# An antibody Fv against a bacterial ribonuclease H-like protein

A tyrosine on a β-strand is the lone aromatic residue of this binding site on a bacterial 14.7 kDa ribonuclease H-like protein. Around it lie helices bearing aliphatic side chains and an acidic stretch near the C-terminus.

Target sequence: MERLKVYVDGASRGNPGDAGIGIVMLDENGNVVKEMSDYIGQTTNNIAEYTALIIALKEALEMGCEEIEVFSDSELMVKQINGQYQIKNEGIKRLYSQVVQLMKEFRSFSINHVRREYNKRADELANEGIDMALGDEEVIDI

Starting Fv: VH: QVQLQESGPGLVKPSETLSLTCTVSGFSVEHSVLHWVRQAPGKGLEWLGVIFNARLTLYNTPFTSRLTISVDTSKNQFSLKLSSVTAADTAVYYCARQAIGGRFHWGQGTLVTVSS VL: EIVLTQSPDFQSVTPKEKVTITCRASQSVGSSLHWYQQKPDQSPKLLIKHAKTLVSGIPSRFSGSGSGTDFTLTINSLEAEDAATYYCQQGIDGIPTFGQGTKLEIK

The two are predicted to dock like this:
């Protein structure tokens, strides 16, 4: 897909807590072409948001995306990536550096804040990622 | 059900690249949080790095210039390469899968000796 | 980085005694702290998950307590087979860390 709209969300149960990622990719016509849902370990909300973004960008590049428009309900992350906020956290700095390198691989990149009610599916997928890991532990421990 | 097994050469010459493969069963490397950890003889556990969902790697700071973690999803394997090894890299190397709460399911471990 | 400091580094103990090993975290890890037993030439074996939960198949003489920054592993009546090195591990960020280990030997 040459052009994608991508919704990302990172969720954690506690801050820090068990965390998941949710990603929804839409084509130009608004059709869902991919959804991703995974557990990413225990971390903070902010690290989970960046992790979801990085995984989404890498997947989009693998799909042949050249022009990407990202939507996130993390106002902090959006402002940090758009150069409006300074990043002081060392963990976030390492992830931010990866985002910057990935952005250079697209012909066009934008990231915009959306309200939570417009990011519901990505949020659901992030929570499903956590729930899958909880189910896996129950099976393994039995 | 969940199993991890390290494989690779047990002896590596100084300045060469240490290369290990972790073969897994009971889960998909594409949807997992996977780690490499090592333990030098008589020493504690040292975390080397992680790969998230076959896409995102993070390395322990001392290793960022020498370490590569990669995934082969078609073989359901992930690998470690550590370049420019010295005797200080002699250790038992473990692959591990991270479970809920950040606890590990460990492989058996494989000893790699760096010697002339 | 979250540093885990175990105490003691080493202890020589008599069978049937109660043994207490502590783990202190440099910042809160909530209940995301796990205890492993490692015998020579073996991989670490999970004993206690989530600070307090005994893993299935582990003898009931093992117990864990604590939350936040201060954690304790207790062996209530030491057996000879418990001679091993014990590690705590935190799992609350993407960079896990381990305590330096506590080695238990039998007198």
């Amino acid at each position: 897909m040459e052009r994608l709209k991508v919704y990302v969300d990172g969720a954690s149960r506690g801050n820090p807590g068990d965390a998941g990622i949710g990603i929804v990719m839409l084509d130009e016509n608004g059709n869902v072409v991919k959804e991703m849902s995974d557990y990413i370990g225990q971390t903070t909300n902010n690290i989970a948001e960046y992790t979801a973004l990085i995984i989404a960008l890498k997947e989009a590049l693998e799909m042949g995306c050249e022009e990407i428009e990202v939507f996130s309900d993390s106002e902090l992350m959006v402002k940090q990536i758009n150069g409006q906020y300074q990043i002081k956290n060392e963990g976030i700095k390492r992830l931010y550096s990866q985002v910057v390198q990935l952005m250079k691989e697209f012909r066009s990149f934008s990231i915009n804040h959306v309200r939570r009610e417009y990011n519901k599916r990505a949020d659901e997928l992030a929570n499903e990622g956590i729930d899958m890991a909880l189910g896996d532990e129950e099976v393994i421990d039995i | 059900q969940v199993q991890l097994q390290e494989s690779g050469p047990g002896l590596v010459k100084p300045s060469e690249t240490l290369s290990l493969t972790c073969t897994v069963s009971g889960f998909s490397v594409e949807h997992s949080v996977l780690h490499w950890v090592r333990q030098a003889p008589g020493k504690g556990l040292e975390w080397l790095g992680v790969i998230f969902n076959a896409r995102l790697t993070l390395y322990n700071t001392p290793f960022t210039s020498r370490l590569t973690i990669s995934v082969d999803t078609s073989k359901n394997q992930f690998s470690l390469k550590l370049s420019s090894v010295t005797a200080a890299d002699t250790a038992v190397y473990y692959c591990a899968r991270q479970a809920i709460g950040g606890r590990f399911h460990w492989g058996q471990g494989t000893l790699v000796t760096v010697s002339s | 980085e979250i540093v885990l400091t175990q105490s003691p580094d080493f202890q020589s103990v008599t069978p049937k005694e109660k043994v207490t090993i502590t783990c202190r975290a440099s910042q809160s890890v909530g209940s995301s702290l796990h205890w492993y037993q490692q015998k020579p030439d073996q991989s670490p074996k999970l004993l206690i998950k989530h600070a307090k939960t005994l893993v299935s198949g582990i003898p009931s003489r093992f117990s864990g307590s604590g939350s936040g920054t201060d954690f304790t592993l207790t062996i209530n009546s030491l057996e000879a087979e418990d001679a091993a090195t014990y590690y705590c591990q935190q799992g609350i960020d993407g960079i896990p860390t381990f305590g330096q280990g506590t080695k238990l030997e039998i007198k």

All structures and effects on binding described here came from a structure prediction model, not from the bench. Binder residues are marked VH or VL, and unmarked residues belong to the target. Numbering is sequential along each chain, and the parent is the best design at the time.

1. The first mutant, VH Ala99→Gly/Ile100→Pro/Gly101→Arg, altered CDR-H3. VH Ala99 had grazed Tyr39, VH Ile100 had rested on Asp18, Tyr39, Ala133, Leu134 and Glu137, and the VH Gly101 backbone had hydrogen-bonded to Asp18 and Tyr39. Predicted affinity hardly moved, so the parent stayed. Proline kept all those partners but Asp18, arginine reached Leu134, and the Tyr39 bond shifted to VH Gly99. Gains and losses apparently cancelled.

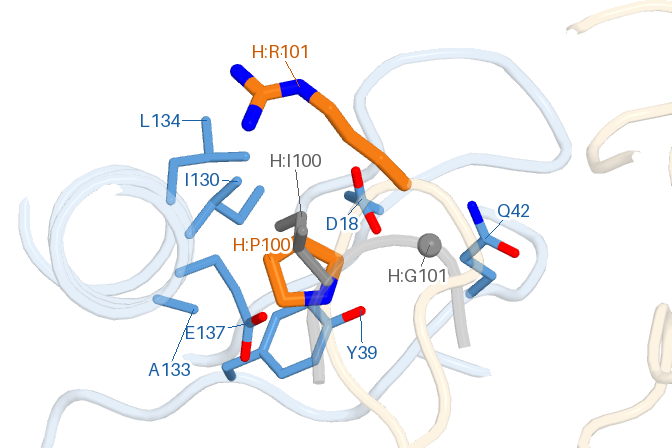
VH Ile100→Pro/Gly101→Arg near target Asp18, Tyr39 and Leu134, with old side chains gray, new ones orange and target residues blue. These views use one predicted model apiece and draw its polar contacts as dashes; the discussion ignores those that don't recur across predictions.

2. VH Arg103→His and VL Ser32→Pro replaced an arginine paired with Glu137 and Asp141 and a serine hydrogen-bonded to Gln42. The mutant ranked worse. Histidine found no lasting partner, and proline only brushed Gln42. A shorter, mostly neutral side chain probably suited the acidic helix poorly, though either mutation could have been responsible.

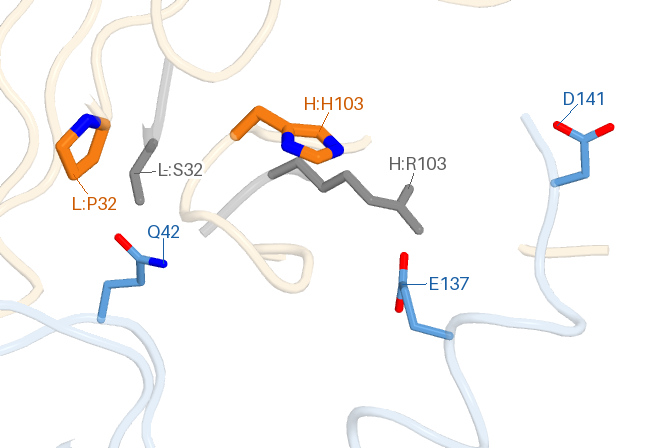
VH Arg103→His and VL Ser32→Pro with target Gln42, Glu137 and Asp141.

3. In VH Gly101→Gln/His105→Met, the glycine had made backbone bonds to Asp18 and Tyr39, and the histidine had lain against Ile140. The ranking was essentially unchanged, and the parent was retained. Glutamine preserved the Asp18 backbone bond, while methionine made no stable contact, suggesting that the histidine's packing was dispensable.

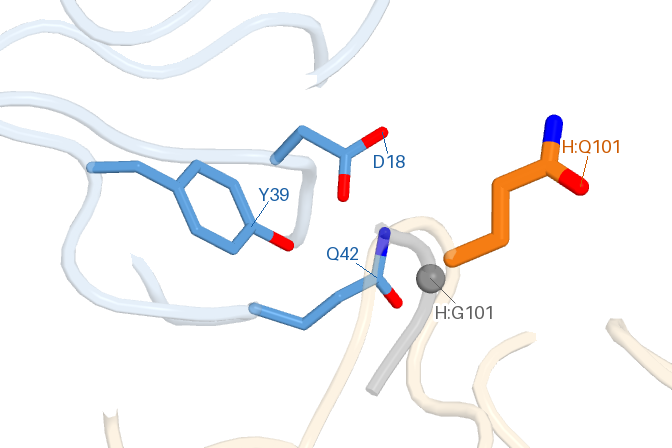
VH Gly101→Gln beside target Asp18, Tyr39 and Gln42.

4. VH Leu56→Gln/Gln98→Ser changed a CDR-H2 leucine seated on Thr51 and Ile54 and a glutamine skimming Gly41 and Gln42. Predicted affinity fell sharply. The Fv could not be placed reliably, leaving no new contacts to inspect. Setting a polar amide against a largely nonpolar helix face was a plausible cost, but it was not tested alone.

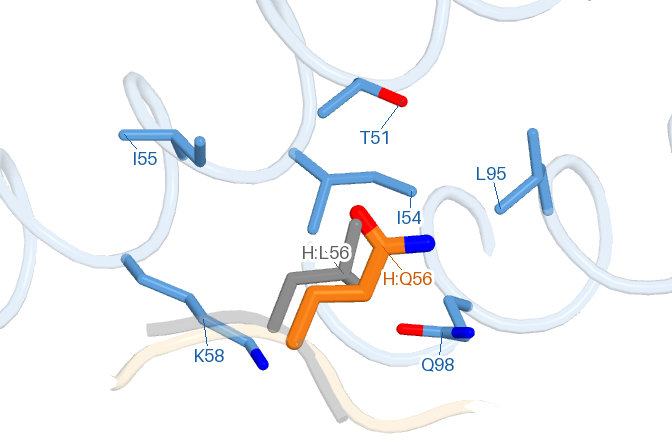
VH Leu56→Gln near target Thr51, Ile54 and Leu95.

5. Next came VH Arg55→Tyr and VL Ile92→Leu. The arginine had leaned on Ile55 and Lys58 and formed salt bridges with Glu59 and Glu62; the isoleucine had touched Pro16 and shared a backbone bond with Thr43. This mutant underperformed in silico. Tyrosine kept the packing but traded the salt bridges for hydrogen bonds, and leucine reached Gln42 but lost the Thr43 bond. Either loss might explain the result.

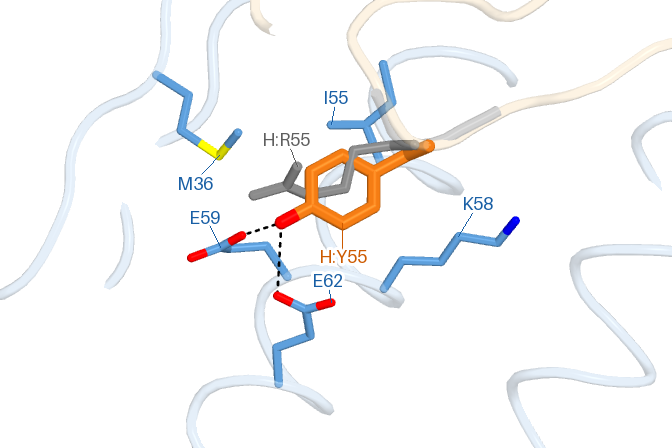
VH Arg55→Tyr among target Ile55, Lys58, Glu59 and Glu62.

6. VH Leu56→Met/Ile100→Pro/Gly101→Arg revisited the leucine on Thr51 and Ile54 and the CDR-H3 pair by Asp18 and Tyr39. It ranked better and became the parent. Methionine additionally reached Leu95, proline sat on Tyr39 and the C-terminal helix, and arginine met Leu134 while keeping the Asp18 backbone bond. A longer, flexible hydrophobe may have helped, but mutant 1 also differed at VH 99, so methionine's share was not isolated.

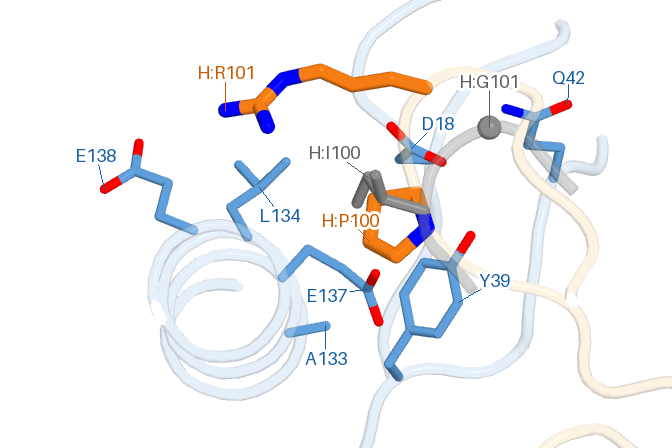
VH Ile100→Pro/Gly101→Arg with target Asp18, Tyr39, Leu134 and Glu138.

7. VH His31→Gln and VL Ile95→Gln exchanged a histidine that packed against and hydrogen-bonded to Asp38, and an isoleucine with no regular partner. The pair was predicted to weaken binding greatly. VH Gln31 scarcely reached Asp38, although VL Gln95 gained a hydrogen bond to Arg94. Losing the imidazole's fit against the aspartate seemed the likelier cause.

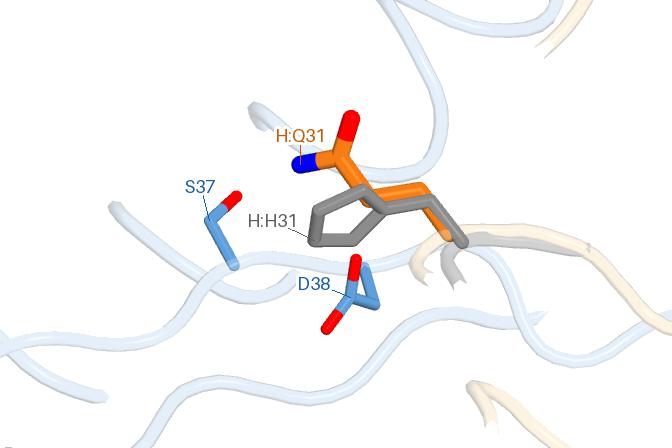
VH His31→Gln next to target Ser37 and Asp38.

8. VH Asn53→Tyr came with VL Ile95→Val. The asparagine had lain against Asp38 and bonded to the Tyr39 backbone, whereas the isoleucine had no persistent contact. The mutant ranked far worse and gave no trustworthy complex. A bulky ring probably could not replace a small amide so close to the strand.

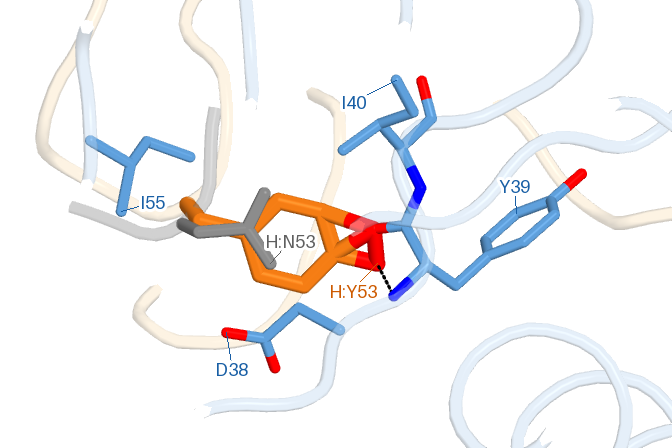
VH Asn53→Tyr near target Asp38, Tyr39 and Ile40.

9. VH Arg55→Gly/Pro100→Tyr removed the arginine engaging Ile55, Lys58 and Glu59 and the proline nestled among Tyr39, Ala133, Leu134 and Glu137. This was expected to be a much weaker binder. Its placement was too uncertain to read, but glycine would forfeit the salt bridge, and tyrosine might crowd the proline's niche.

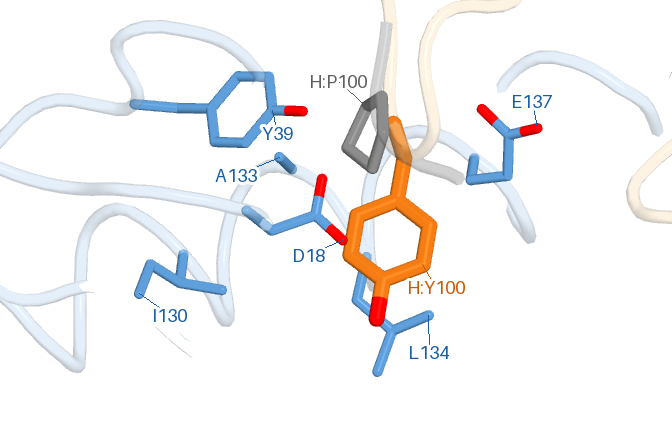
VH Pro100→Tyr amid target Tyr39, Ala133, Leu134 and Glu137.

10. In CDR-L3, VL Ile92→Val/Gly94→Leu changed an isoleucine on Pro16 and a glycine just within reach of Gln42 and Thr43. Predicted affinity rose, and both mutations were carried forward. Valine still met Pro16, while leucine packed against Thr43 and Ile47. Covering that nonpolar surface was a likely benefit, though the two mutations were never separated.

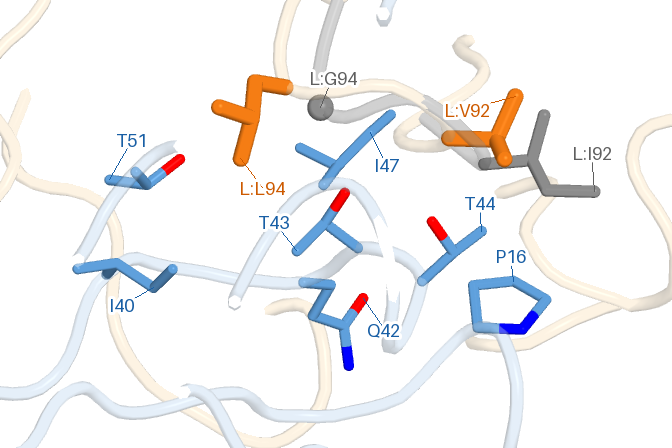
VL Ile92→Val/Gly94→Leu with target Pro16, Thr43 and Ile47.

11. VH Arg55→Tyr/Leu58→Lys replaced the arginine at Ile55, Lys58 and Glu59 and a leucine lightly touching Arg94, Leu95 and Gln98. The mutant underperformed badly in silico, and no dependable binding geometry emerged. Tyrosine could not supply the Glu59 salt bridge, and lysine may have been repelled by Arg94.

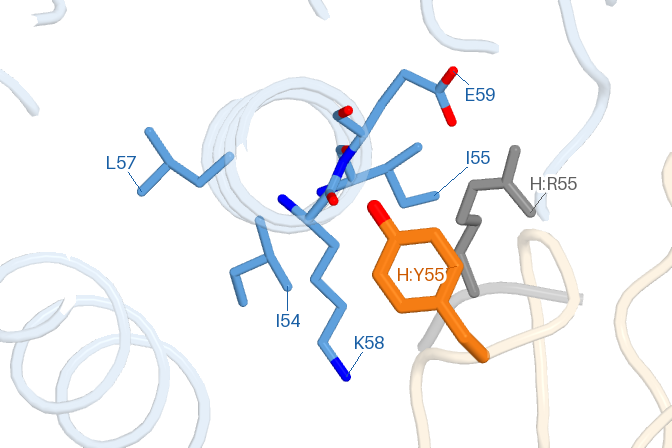
VH Arg55→Tyr, laid onto the earlier design's pose, near target Ile55, Lys58 and Glu59.

12. VH Arg101→Thr/His105→Asn involved an arginine lying on Leu134, its backbone bonded to Asp18, and a histidine now only grazing Glu137 and Ile140. Predicted affinity fell. Threonine kept the backbone bond but lost Leu134, and asparagine had no stable partner. The arginine's reach may have mattered in this parent, although mutant 1 had shown no net gain with it.

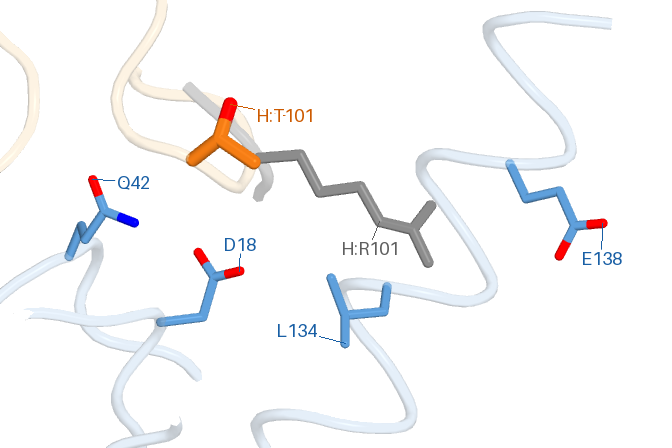
VH Arg101→Thr beside target Asp18, Leu134 and Glu138.

13. VL Ser32→Leu/Val55→Leu altered a serine that by now merely brushed Pro16 and a valine with no consistent target contact. This mutant outperformed the parent in silico and replaced it. VL Leu32 settled against Pro16 and Gln42, whereas VL Leu55 remained unengaged. The new packing was the more plausible cause, though an indirect effect of VL Leu55 remained possible.

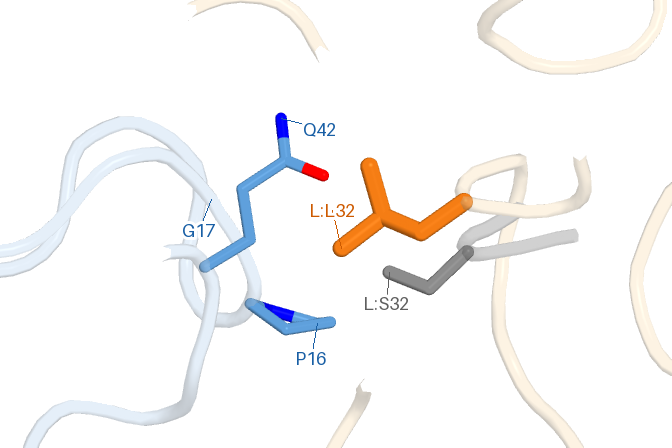
VL Ser32→Leu with target Pro16, Gly17 and Gln42.

14. VH Gln98→Trp/Pro100→His changed a glutamine loosely adjoining Tyr39, Gly41 and Gln42, and the proline between Tyr39 and the C-terminal helix. The mutant ranked far worse. Tryptophan added no firm contact. Histidine bonded to the Ala133 backbone but left Tyr39, as did VH Val33 and VH Asn53. The larger rings may have eased the Fv off the strand.

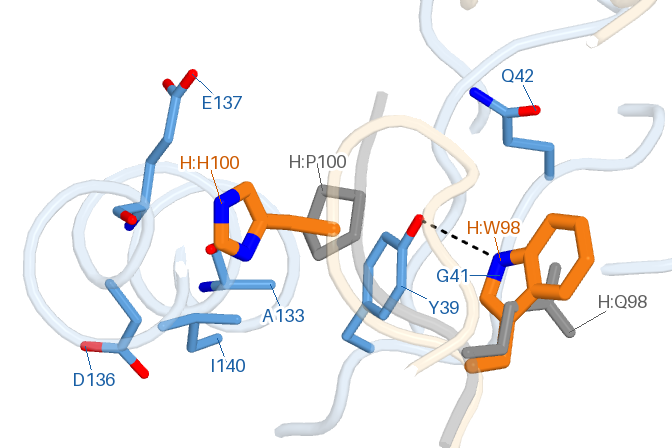
VH Gln98→Trp/Pro100→His near target Tyr39, Gln42, Ala133 and Glu137.

15. VH Phe52→Ile/Met56→Leu swapped the phenylalanine on Ile40 and the methionine on Thr51 and Ile54. Predicted affinity held about level, and the parent stood. Both replacements kept those contacts, and leucine also reached Leu95. These positions seemed to tolerate different hydrophobic shapes, a further caution against crediting methionine alone for mutant 6.

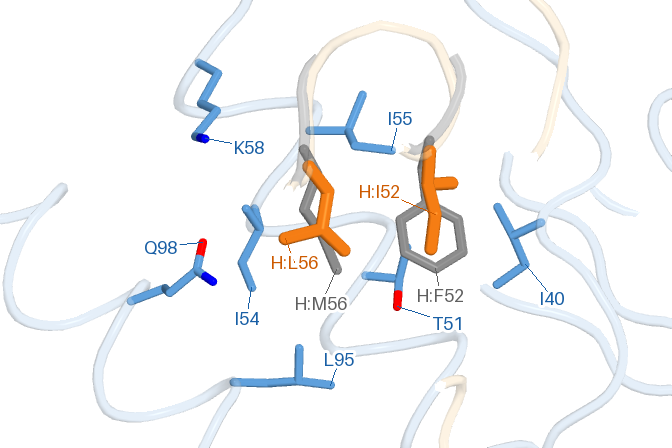
VH Phe52→Ile/Met56→Leu with target Ile40, Thr51, Ile54 and Leu95.

16. VH Ala99→Val/Gly102→Asn and VL Gly91→Lys enlarged an alanine resting on Glu137 and two glycines at the fringe of Gln42. Together they were predicted to weaken binding. All three new residues engaged Gln42, but VH Arg97 lost its Glu137 salt bridge and VL His50 its Gln42 hydrogen bond. The added bulk perhaps displaced better interactions than it created.

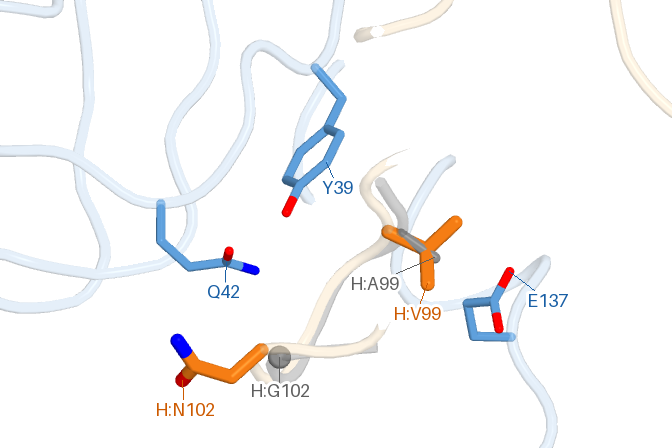
VH Ala99→Val/Gly102→Asn beside target Tyr39, Gln42 and Glu137.

Mutant 13 was the best design overall, ranking far better than the start, with a confidently predicted interface. It carried VH Leu56→Met/Ile100→Pro/Gly101→Arg and VL Ser32→Leu/Val55→Leu/Ile92→Val/Gly94→Leu.

Final Fv: VH: QVQLQESGPGLVKPSETLSLTCTVSGFSVEHSVLHWVRQAPGKGLEWLGVIFNARMTLYNTPFTSRLTISVDTSKNQFSLKLSSVTAADTAVYYCARQAPRGRFHWGQGTLVTVSS VL: EIVLTQSPDFQSVTPKEKVTITCRASQSVGSLLHWYQQKPDQSPKLLIKHAKTLLSGIPSRFSGSGSGTDFTLTINSLEAEDAATYYCQQGVDLIPTFGQGTKLEIK

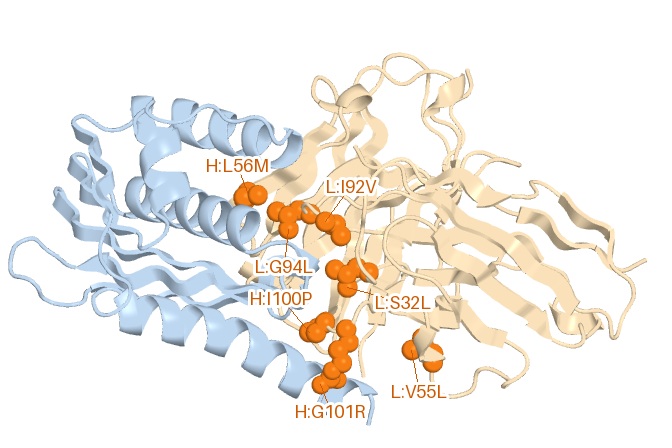
The final complex, with the target pale blue, the binder pale orange and side chains that differ from the start as orange spheres.

The predictions favored a close fit along the target's Asp38–Ile40 strand: histidine at VH 31, a small hydrogen-bonding amide at VH 53, and hydrophobes at VH 33 and VH 52. They also favored a compact nonpolar residue at VH 100, between Tyr39 and the helix, and methionine or leucine at VH 56 against Thr51 and Ile54. Both light-chain gains included a leucine replacing a small residue, at VL 32 over Pro16 and at VL 94 over Thr43 and Ile47. Around this core, the preferred design met acidic residues with arginines: VH 55 at Glu59, VH 97 at Glu137, VH 101 at Glu138 and VH 103 at Asp141.

The predictions disfavored giving up arginine at VH 55, VH 101 or VH 103, placing aromatic rings at VH 53, VH 98 or VH 100, putting a polar residue at VH 56 or a positive one at VH 58, and enlarging the glycines at VH 102 and VL 91. Because every mutant combined mutations, each of these preferences is an inference about one position within a group.